The target is a carboxymuconolactone decarboxylase-like domain-containing protein from Actinomycetes.

Target sequence: MTARMKNPASYFPDAQTVLPTLGQIPRDKGVDDETLELLHFRVSQINGCGWCLDFARRSIEKAGTGFEKYAVLPGWREATVFSDPQRAALALAEAMTRIADRPDAVDDAIWAEAEKHWSEEQLAAIVLWVATTNFYNRLNVTVKQVPGTW

Starting binder sequence: SEEVEEARRAVEEVERRIERGEFKDEEEEAEVVKDALDFVFNVWMMLYLSPLYSKADKEEAKEAFRELKKFLEKVKDPKVREELKKRIDKVL

Predicted structure:
């Protein structure tokens, strides 16, 4: 199996510099790496980005942090391994990923819960991170990027 | 990391082919060099998709760009050479 084309960003030099920068901006804004990875993984699950999930798997293995949280991530509402700030971020990320599915997808209750746990700058970083993750998911899914290839 | 090592091996293979003259013509050389650069850039972009990759992983990936840049002087097509130098310089 091969992708439909090379990564679309690879056709445009400016995209190859802008996109990594965009992915970096929300990091180091007070949101812990585990939360960012959980958000990336959950969004990638929802969008069905096999390439993104395989890459995340490699990163998790390298970090040596274990897969317990990721194995139960789709059931995070019932799981006991996520902190309240992580749960608020996950609810926000899921709603953002499904904004086309219903009006007012990111409703006031979701936002209010996120505000209880994250500062304004942290929320801006989370929103940007989740939007960027959705952007990368769309690139990879659209061209059927094969997991483990580049 | 494994991903960075893959990028380095791809660069090394292209370098060997350039040194040995293993291209049919300048067009094939340009395509193979562009493909290697795209591969290295894809690895670079991936390092920003996961917060679990360290600053050291990113620096190691930059070394692959530096190696490729050094061998761009051997690329015969001056338009390809300058285009690819500009792409690398934006990362470094």
């Amino acid at each position: 199996m091969t992708a439909r084309m090379k990564n679309p960003a690879s056709y445009f030099p400016d995209a190859q510099t802008v996109l990594p920068t965009l992915g970096q901006i929300p990091r180091d804004k007070g949101v812990d790496d585990e939360t960012l990875e959980l958000l990336h993984f959950r969004v990638s699950q929802i969008n069905g980005c096999g390439w993104c999930l395989d890459f995340a798997r490699r990163s998790i293995e390298k970090a040596g942090t274990g897969f317990e949280k990721y194995a139960v991530l789709p059931g995070w509402r019932e799981a006991t391994v996520f902190s309240d700030p992580q749960r608020a971020a996950l609810a926000l990320a899921e709603a953002m990923t499904r904004i086309a599915d219903r009006p007012d997808a990111v409703d006031d209750a979701i936002w209010a819960e996120a505000e209880k746990h994250w500062s304004e700058e942290q929320l801006a970083a989370i929103v940007l991170w989740v939007a960027t993750t959705n952007f990368y998911n769309r690139l990879n899914v659209t061209v059927k990027q094969v997991p483990g290839t580049w | 990391s494994e991903e960075v090592e893959e990028a380095r091996r791809a660069v090394e293979e292209v370098e060997r082919r350039i040194e040995r003259g293993e291209f049919k013509d300048e067009e094939e050389e340009a395509e193979v060099v562009k493909d290697a650069l795209d591969f290295v850039f894809n690895v670079w972009m991936m390092l920003y998709l996961s917060p679990l990759y360290s600053k050291a992983d990113k620096e190691e990936a930059k070394e692959a760009f530096r190696e490729l840049k050094k061998f761009l002087e051997k690329v015969k097509d001056p338009k390809v050479r300058e285009e690819l130098k500009k792409r690398i310089d934006k990362v470094l």

All complexes described here were modeled, so every binding outcome is a prediction, not a measurement.

The first trial put tyrosine in place of the binder's Phe39, which lay against target Trp150 from helix 2, and arginine in place of Pro51, a loop residue nestled among target Asp33, Leu36, Glu37 and Trp129. The variant ranked worse and could not be placed reliably. A long, charged side chain may have fitted poorly in the proline's partly hydrophobic niche, though the tyrosine could also have contributed.

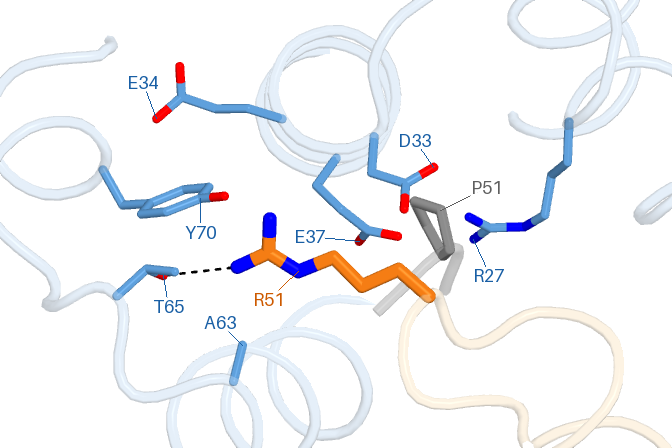
Arginine in place of Pro51 near target Arg27, Asp33 and Glu37, with the old side chain gray, the new one orange and target residues blue. Only one of the repeated predictions is pictured each time, with dashes for its possible hydrogen bonds; only those that persist from model to model count as bonds in the text.

The second trial used leucine in place of Glu2, which grazed target Arg58 from helix 1, and glutamine in place of loop residue Ser50, which hydrogen-bonded to target Glu37 and Ser59. Predicted binding was unchanged. Leu2 found no lasting partner, while Gln50 rested on target Phe55 and Ser59, perhaps offsetting the lost hydrogen bonds.

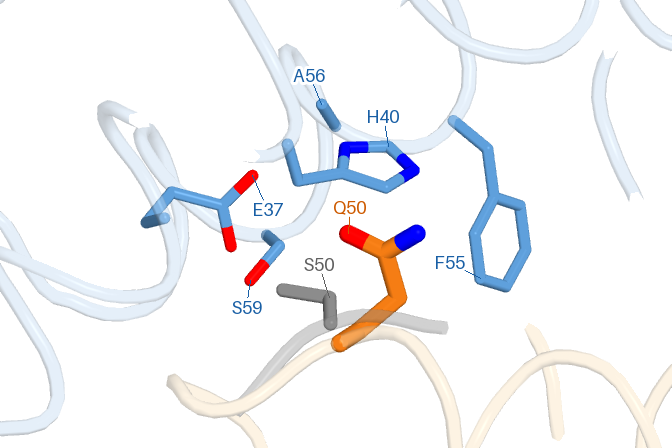
Glutamine in place of Ser50, with target Glu37, Phe55 and Ser59.

Next came arginine in place of Leu52, a loop residue touching target Glu37, Ser59, Ile60 and Ala63, and glutamine in place of Arg87, which met target Pro13 and Gln16 from helix 4. The predicted effect was negative, and no dependable pose emerged. Losing the leucine's nonpolar fit against Ile60 and Ala63 was one plausible cause.

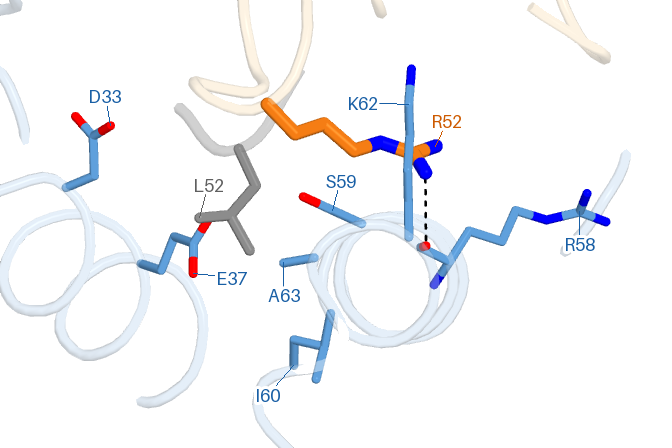
Arginine in place of Leu52, with target Glu37, Ser59, Ile60 and Ala63.

At the end of helix 2, the fourth trial placed histidine in place of Tyr48, which touched target Pro20 and Gln24, and glutamine in place of Leu49, which touched target Tyr136. This pair ranked better and became the running best. His48 kept the tyrosine's partners, and Gln49 reached target Trp51 as well as Tyr136. A smaller ring and a neutral amide may have suited this mixed polar and aromatic surface.

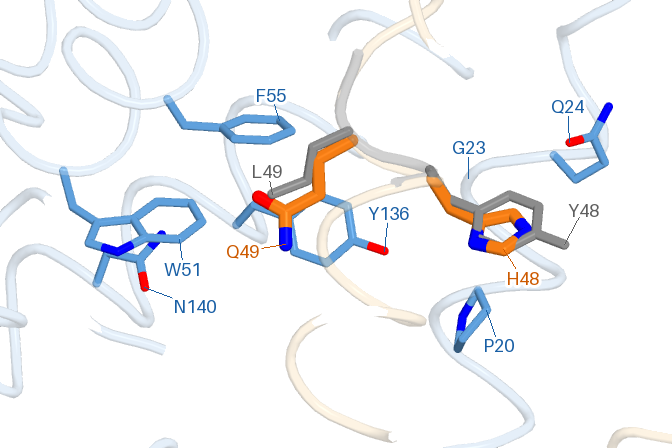
Histidine in place of Tyr48 and glutamine in place of Leu49, with target Pro20, Gln24, Trp51 and Tyr136.

The fifth trial introduced methionine in place of Phe41, which lay on target Gln16 and Thr17 from helix 2, and arginine in place of Lys58, which hydrogen-bonded to target Gln24 from helix 3. The combination was predicted to be neutral. Met41 still touched Gln16, and Arg58 stayed against Gln24 without relieving the like-charge approach to target Arg27.

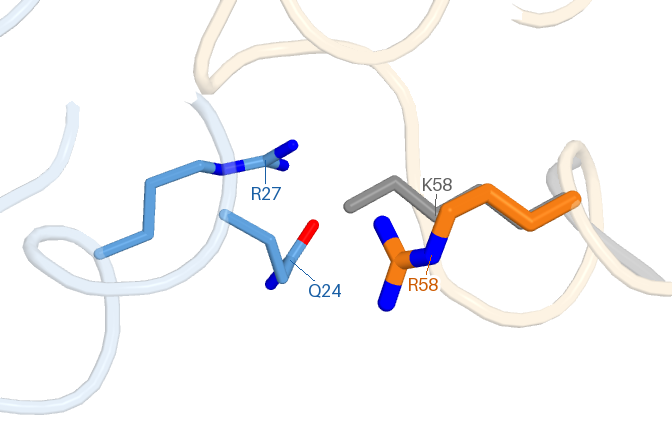
Arginine in place of binder Lys58, with target Gln24 and Arg27.

Serine in place of Asp38, a helix 2 residue then only brushing target Gln16, was paired with leucine in place of Phe41, beside target Gln16 and Thr17. The ranking stayed about level. Ser38 formed a backbone hydrogen bond with Gln16, and Leu41 also touched it, again suggesting that position 41 did not need a ring.

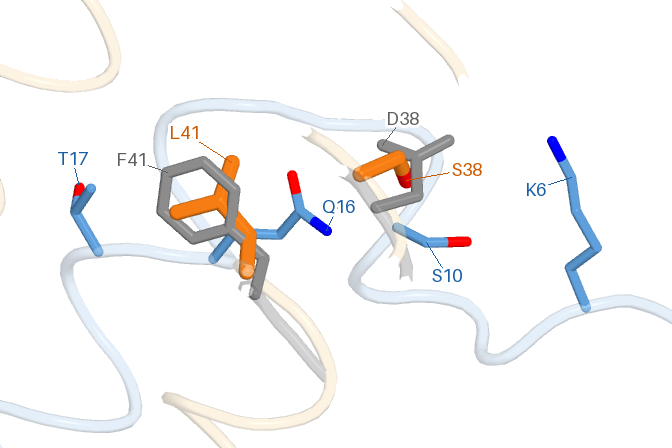
Serine in place of Asp38 and leucine in place of Phe41, with target Lys6, Ser10, Gln16 and Thr17.

The seventh trial combined glutamine in place of Glu3, lysine in place of Met45, tyrosine in place of Pro51 and phenylalanine in place of Lys90. Glu3 and Lys90 had formed salt bridges with target Arg58 and Asp14, Met45 had covered target Ala9 and Pro20, and Pro51 had filled the niche by target Trp129. Predicted binding was sharply reduced, with no trustworthy pose. Lost charge pairs, a charge on a nonpolar patch and crowding at position 51 were all possible causes.

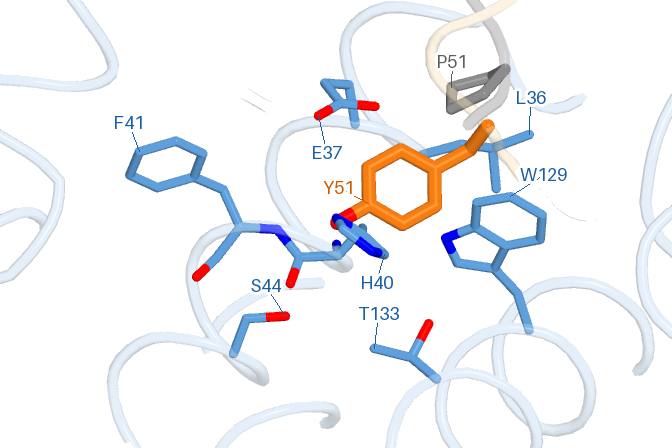
Tyrosine in place of Pro51, overlaid on the earlier design's pose, with target Leu36, Glu37, His40 and Trp129.

The eighth trial joined leucine in place of Phe41, next to target Gln16 and Thr17, with alanine in place of Pro51, whose backbone hydrogen-bonded to target Arg27. The result ranked far better and was carried forward. Leu41 stayed on Gln16, while Ala51 kept the niche and added a backbone hydrogen bond to target Glu37. Alanine has the amide hydrogen that proline lacks, which may have helped, although neither replacement was tested alone.

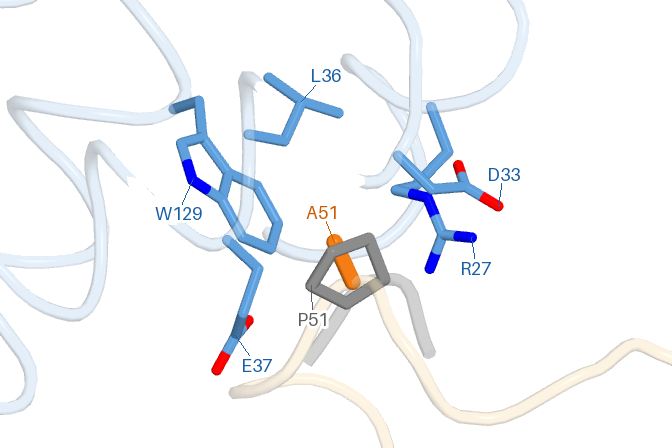
Alanine in place of Pro51, with target Arg27, Asp33, Leu36, Glu37 and Trp129.

Then came alanine in place of Met46, which touched target Trp51, Phe55 and Trp150 from helix 2, and proline in place of Ala51, the backbone partner of target Arg27 and Glu37. Predicted binding was essentially unchanged. Ala46 met the same aromatic residues, and Pro51 lost the bond to Glu37. Either Ala46 compensated, or that bond explained less of the earlier gain than it had seemed to.

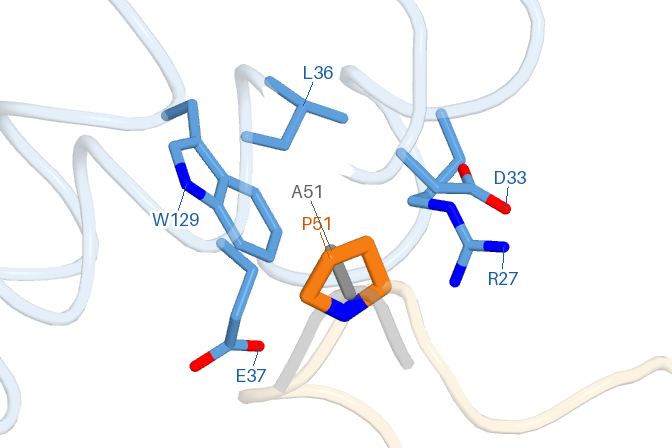
Proline in place of Ala51, with target Arg27, Glu37 and Trp129.

The tenth trial tested tyrosine in place of Phe39 and alanine in place of Val43, both near target Trp150, with arginine in place of Gln49 and leucine in place of loop residue Tyr53. Gln49 had contacted target His40, Trp51 and Tyr136, and Tyr53 had lain on target Phe55 and Ser59. The set was predicted to be strongly deleterious. Tyr39 and Ala43 both touched Trp150, but Arg49 kept only Tyr136 and Leu53 left its partners, so the damage may have centered on those two positions.

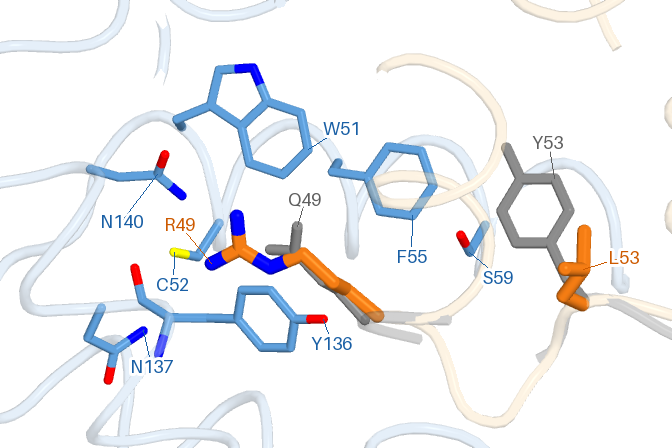
Arginine in place of Gln49 and leucine in place of Tyr53, with target Trp51, Phe55, Ser59 and Tyr136.

The eleventh trial brought arginine in place of Glu2, isoleucine in place of Val43, alanine in place of Met46 and tyrosine in place of Arg87. Glu2 had paired with target Arg58, Val43 had skimmed target Trp150, Met46 had met the target's aromatic cluster, and Arg87 had contacted target Pro13 and Gln16. Predicted binding improved, making this the running best. Ile43 settled against Trp150, while Ala46 and Tyr87 kept their predecessors' partners. Arg2 sat near the like charges of target Arg57 and Arg58, but binder Glu6 took up a salt bridge with Arg58. A closer fit around Trp150 was a possible, unisolated reason for the gain.

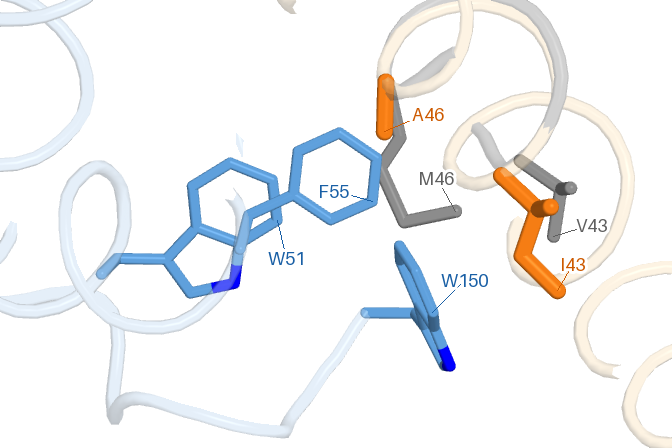
Isoleucine in place of Val43 and alanine in place of Met46, with target Trp51, Phe55 and Trp150.

Arginine in place of Glu12, away from the target on helix 1, accompanied valine in place of Asp38, now salt-bridged to target Lys6. The predicted effect was negligible. Arg12 remained out of contact, and Val38 met target Ser10 and Gln16, suggesting that this salt bridge was replaceable.

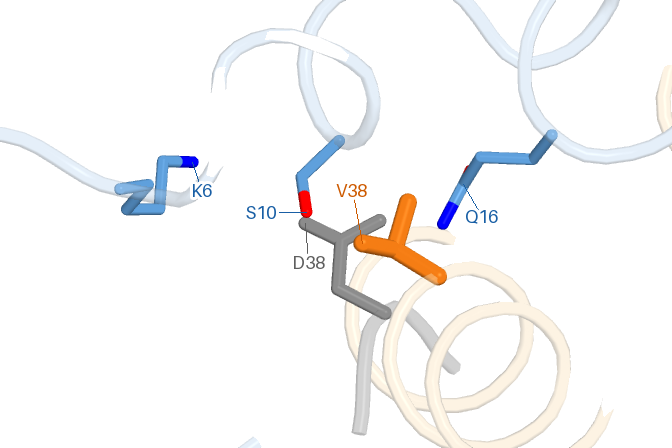
Valine in place of Asp38, with target Lys6, Ser10 and Gln16.

The thirteenth trial used leucine in place of Glu6, lysine in place of Asn42, aspartate in place of Gln49 and isoleucine in place of Asp57. Glu6 and Asp57 had formed salt bridges with target Arg58 and Lys62, Asn42 had touched target Trp150, and Gln49 had met target His40 and Tyr136. It ranked far worse and gave no credible pose. Removing charge pairs while setting new charges beside aromatic rings may have been too costly.

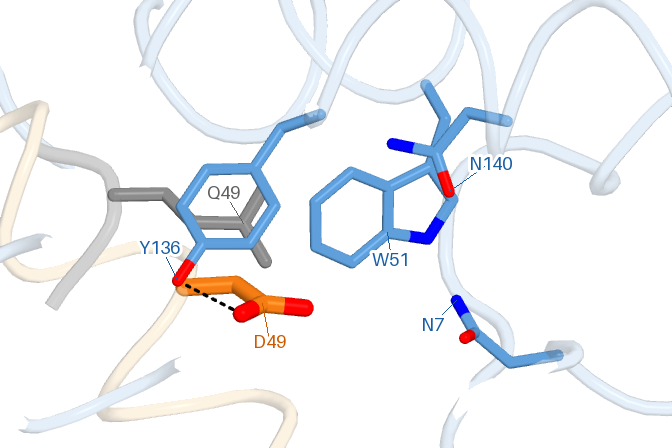
Aspartate in place of Gln49, with target Trp51, Tyr136 and Asn140.

Methionine in place of Leu52, which reached target Ile60 and Ala63, was tried with leucine in place of Val91, which touched target Gln16 from helix 4. Predicted binding was reduced. Met52 lost Ile60 and Leu91 only grazed target Pro13 and Gln16, so the original branched shapes probably fitted more closely.

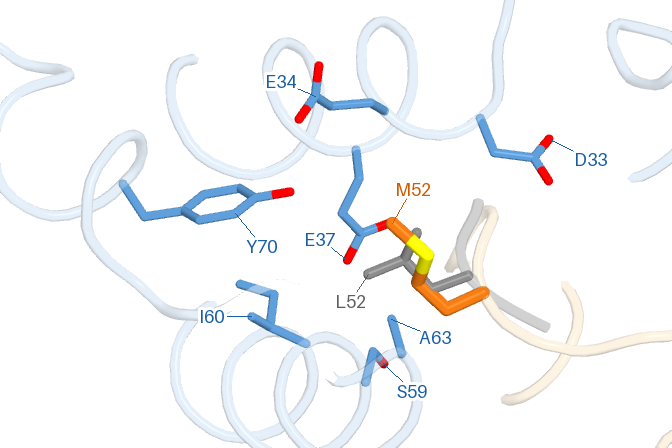
Methionine in place of Leu52, with target Glu37, Ser59, Ile60 and Ala63.

The fifteenth trial had serine in place of Asn42, against target Trp150, and tyrosine in place of His48, against target Pro20. The predicted effect was strongly negative. Ser42 still touched Trp150, and Tyr48 reached target Pro20, Gly23 and Gln24. Elsewhere, binder Met45 lost target Ala9 and binder Ser50 lost its bond to target Arg27, though these contacts did not clearly explain so large a drop.

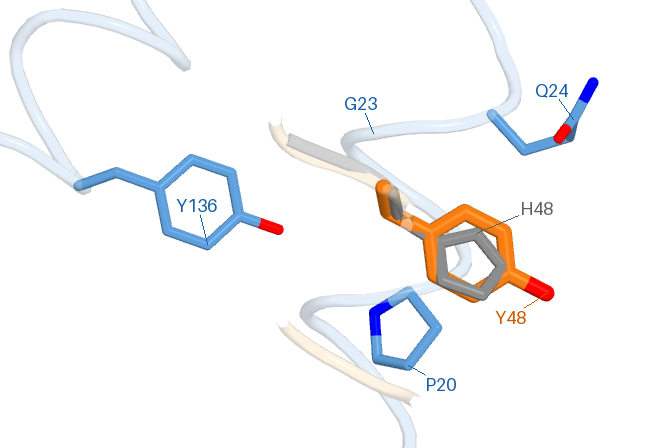
Tyrosine in place of His48, with target Pro20, Gly23 and Gln24.

Tryptophan in place of Ser54, a loop residue barely reaching target Arg27, came with histidine in place of Lys90, which contacted target Pro13, Asp14 and Thr17. The variant ranked far worse. Trp54 lay on target Lys62 and Ala63, while His90 kept only Thr17. The lost salt bridge to Asp14 or the added bulk in the loop could have been responsible.

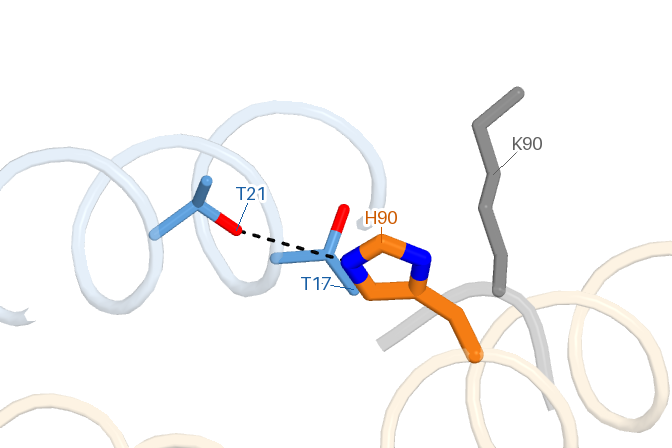
Histidine in place of Lys90 near target Thr17 and Thr21, with the old binder overlaid on the new pose.

The seventeenth trial combined serine in place of Asp35, alanine in place of Ile43, lysine in place of Gln49 and methionine in place of Leu52. The old residues had, respectively, brushed target Lys6, touched Trp150, met His40 and Tyr136, and rested on Ile60 and Ala63. Predicted binding fell steeply, and the pose was uncertain. Ala43, Met52 and a charge at position 49 had each appeared in earlier losses, so any of them might have contributed.

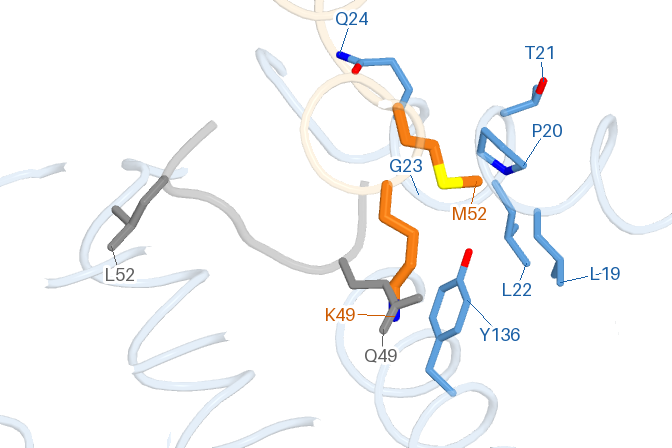
Lysine in place of Gln49 and methionine in place of Leu52, overlaid on the earlier design's pose, with target Leu19, Pro20, Gly23 and Tyr136.

The best design overall came from the eleventh trial. It ranked far better than the start, had a confidently modeled interface, and carried Arg2, Leu41, Ile43, Ala46, His48, Gln49, Ala51 and Tyr87.

Final binder sequence: SREVEEARRAVEEVERRIERGEFKDEEEEAEVVKDALDFVLNIWMALHQSALYSKADKEEAKEAFRELKKFLEKVKDPKVREELKKYIDKVL

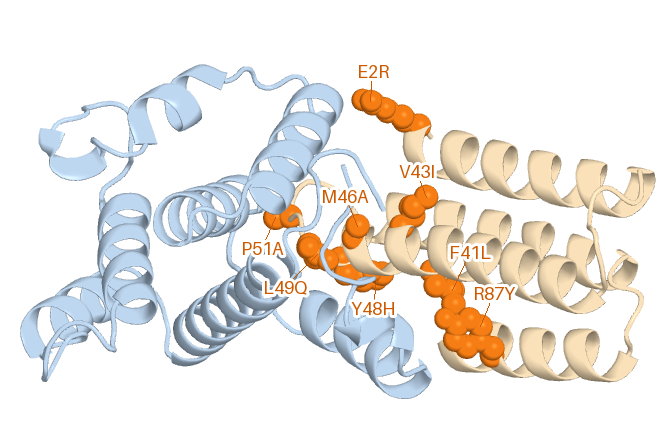
The final complex, with the target pale blue, the binder pale orange and side chains that differ from the start as orange spheres.

The predictions favored an interface carried by binder helix 2 and the following loop, though all the evidence came from combined replacements. On the helix, they favored Phe39, Asn42, Ile43 and Ala46 around target Trp150, nonpolar Met45 by target Ala9 and Leu19, histidine at 48 on target Pro20, and neutral glutamine at 49 by target Tyr136. In the loop, they favored a small residue at 51 beside target Trp129, leucine at 52 against target Ile60, and tyrosine at 53 on target Phe55. The best design also kept acidic residues facing target Arg58 and Lys62, and Lys90 facing target Asp14, while binder positions 38 and 41 tolerated variation. The predictions argued against charge at 49, bulk at 51, longer side chains at 52 and replacing Lys90.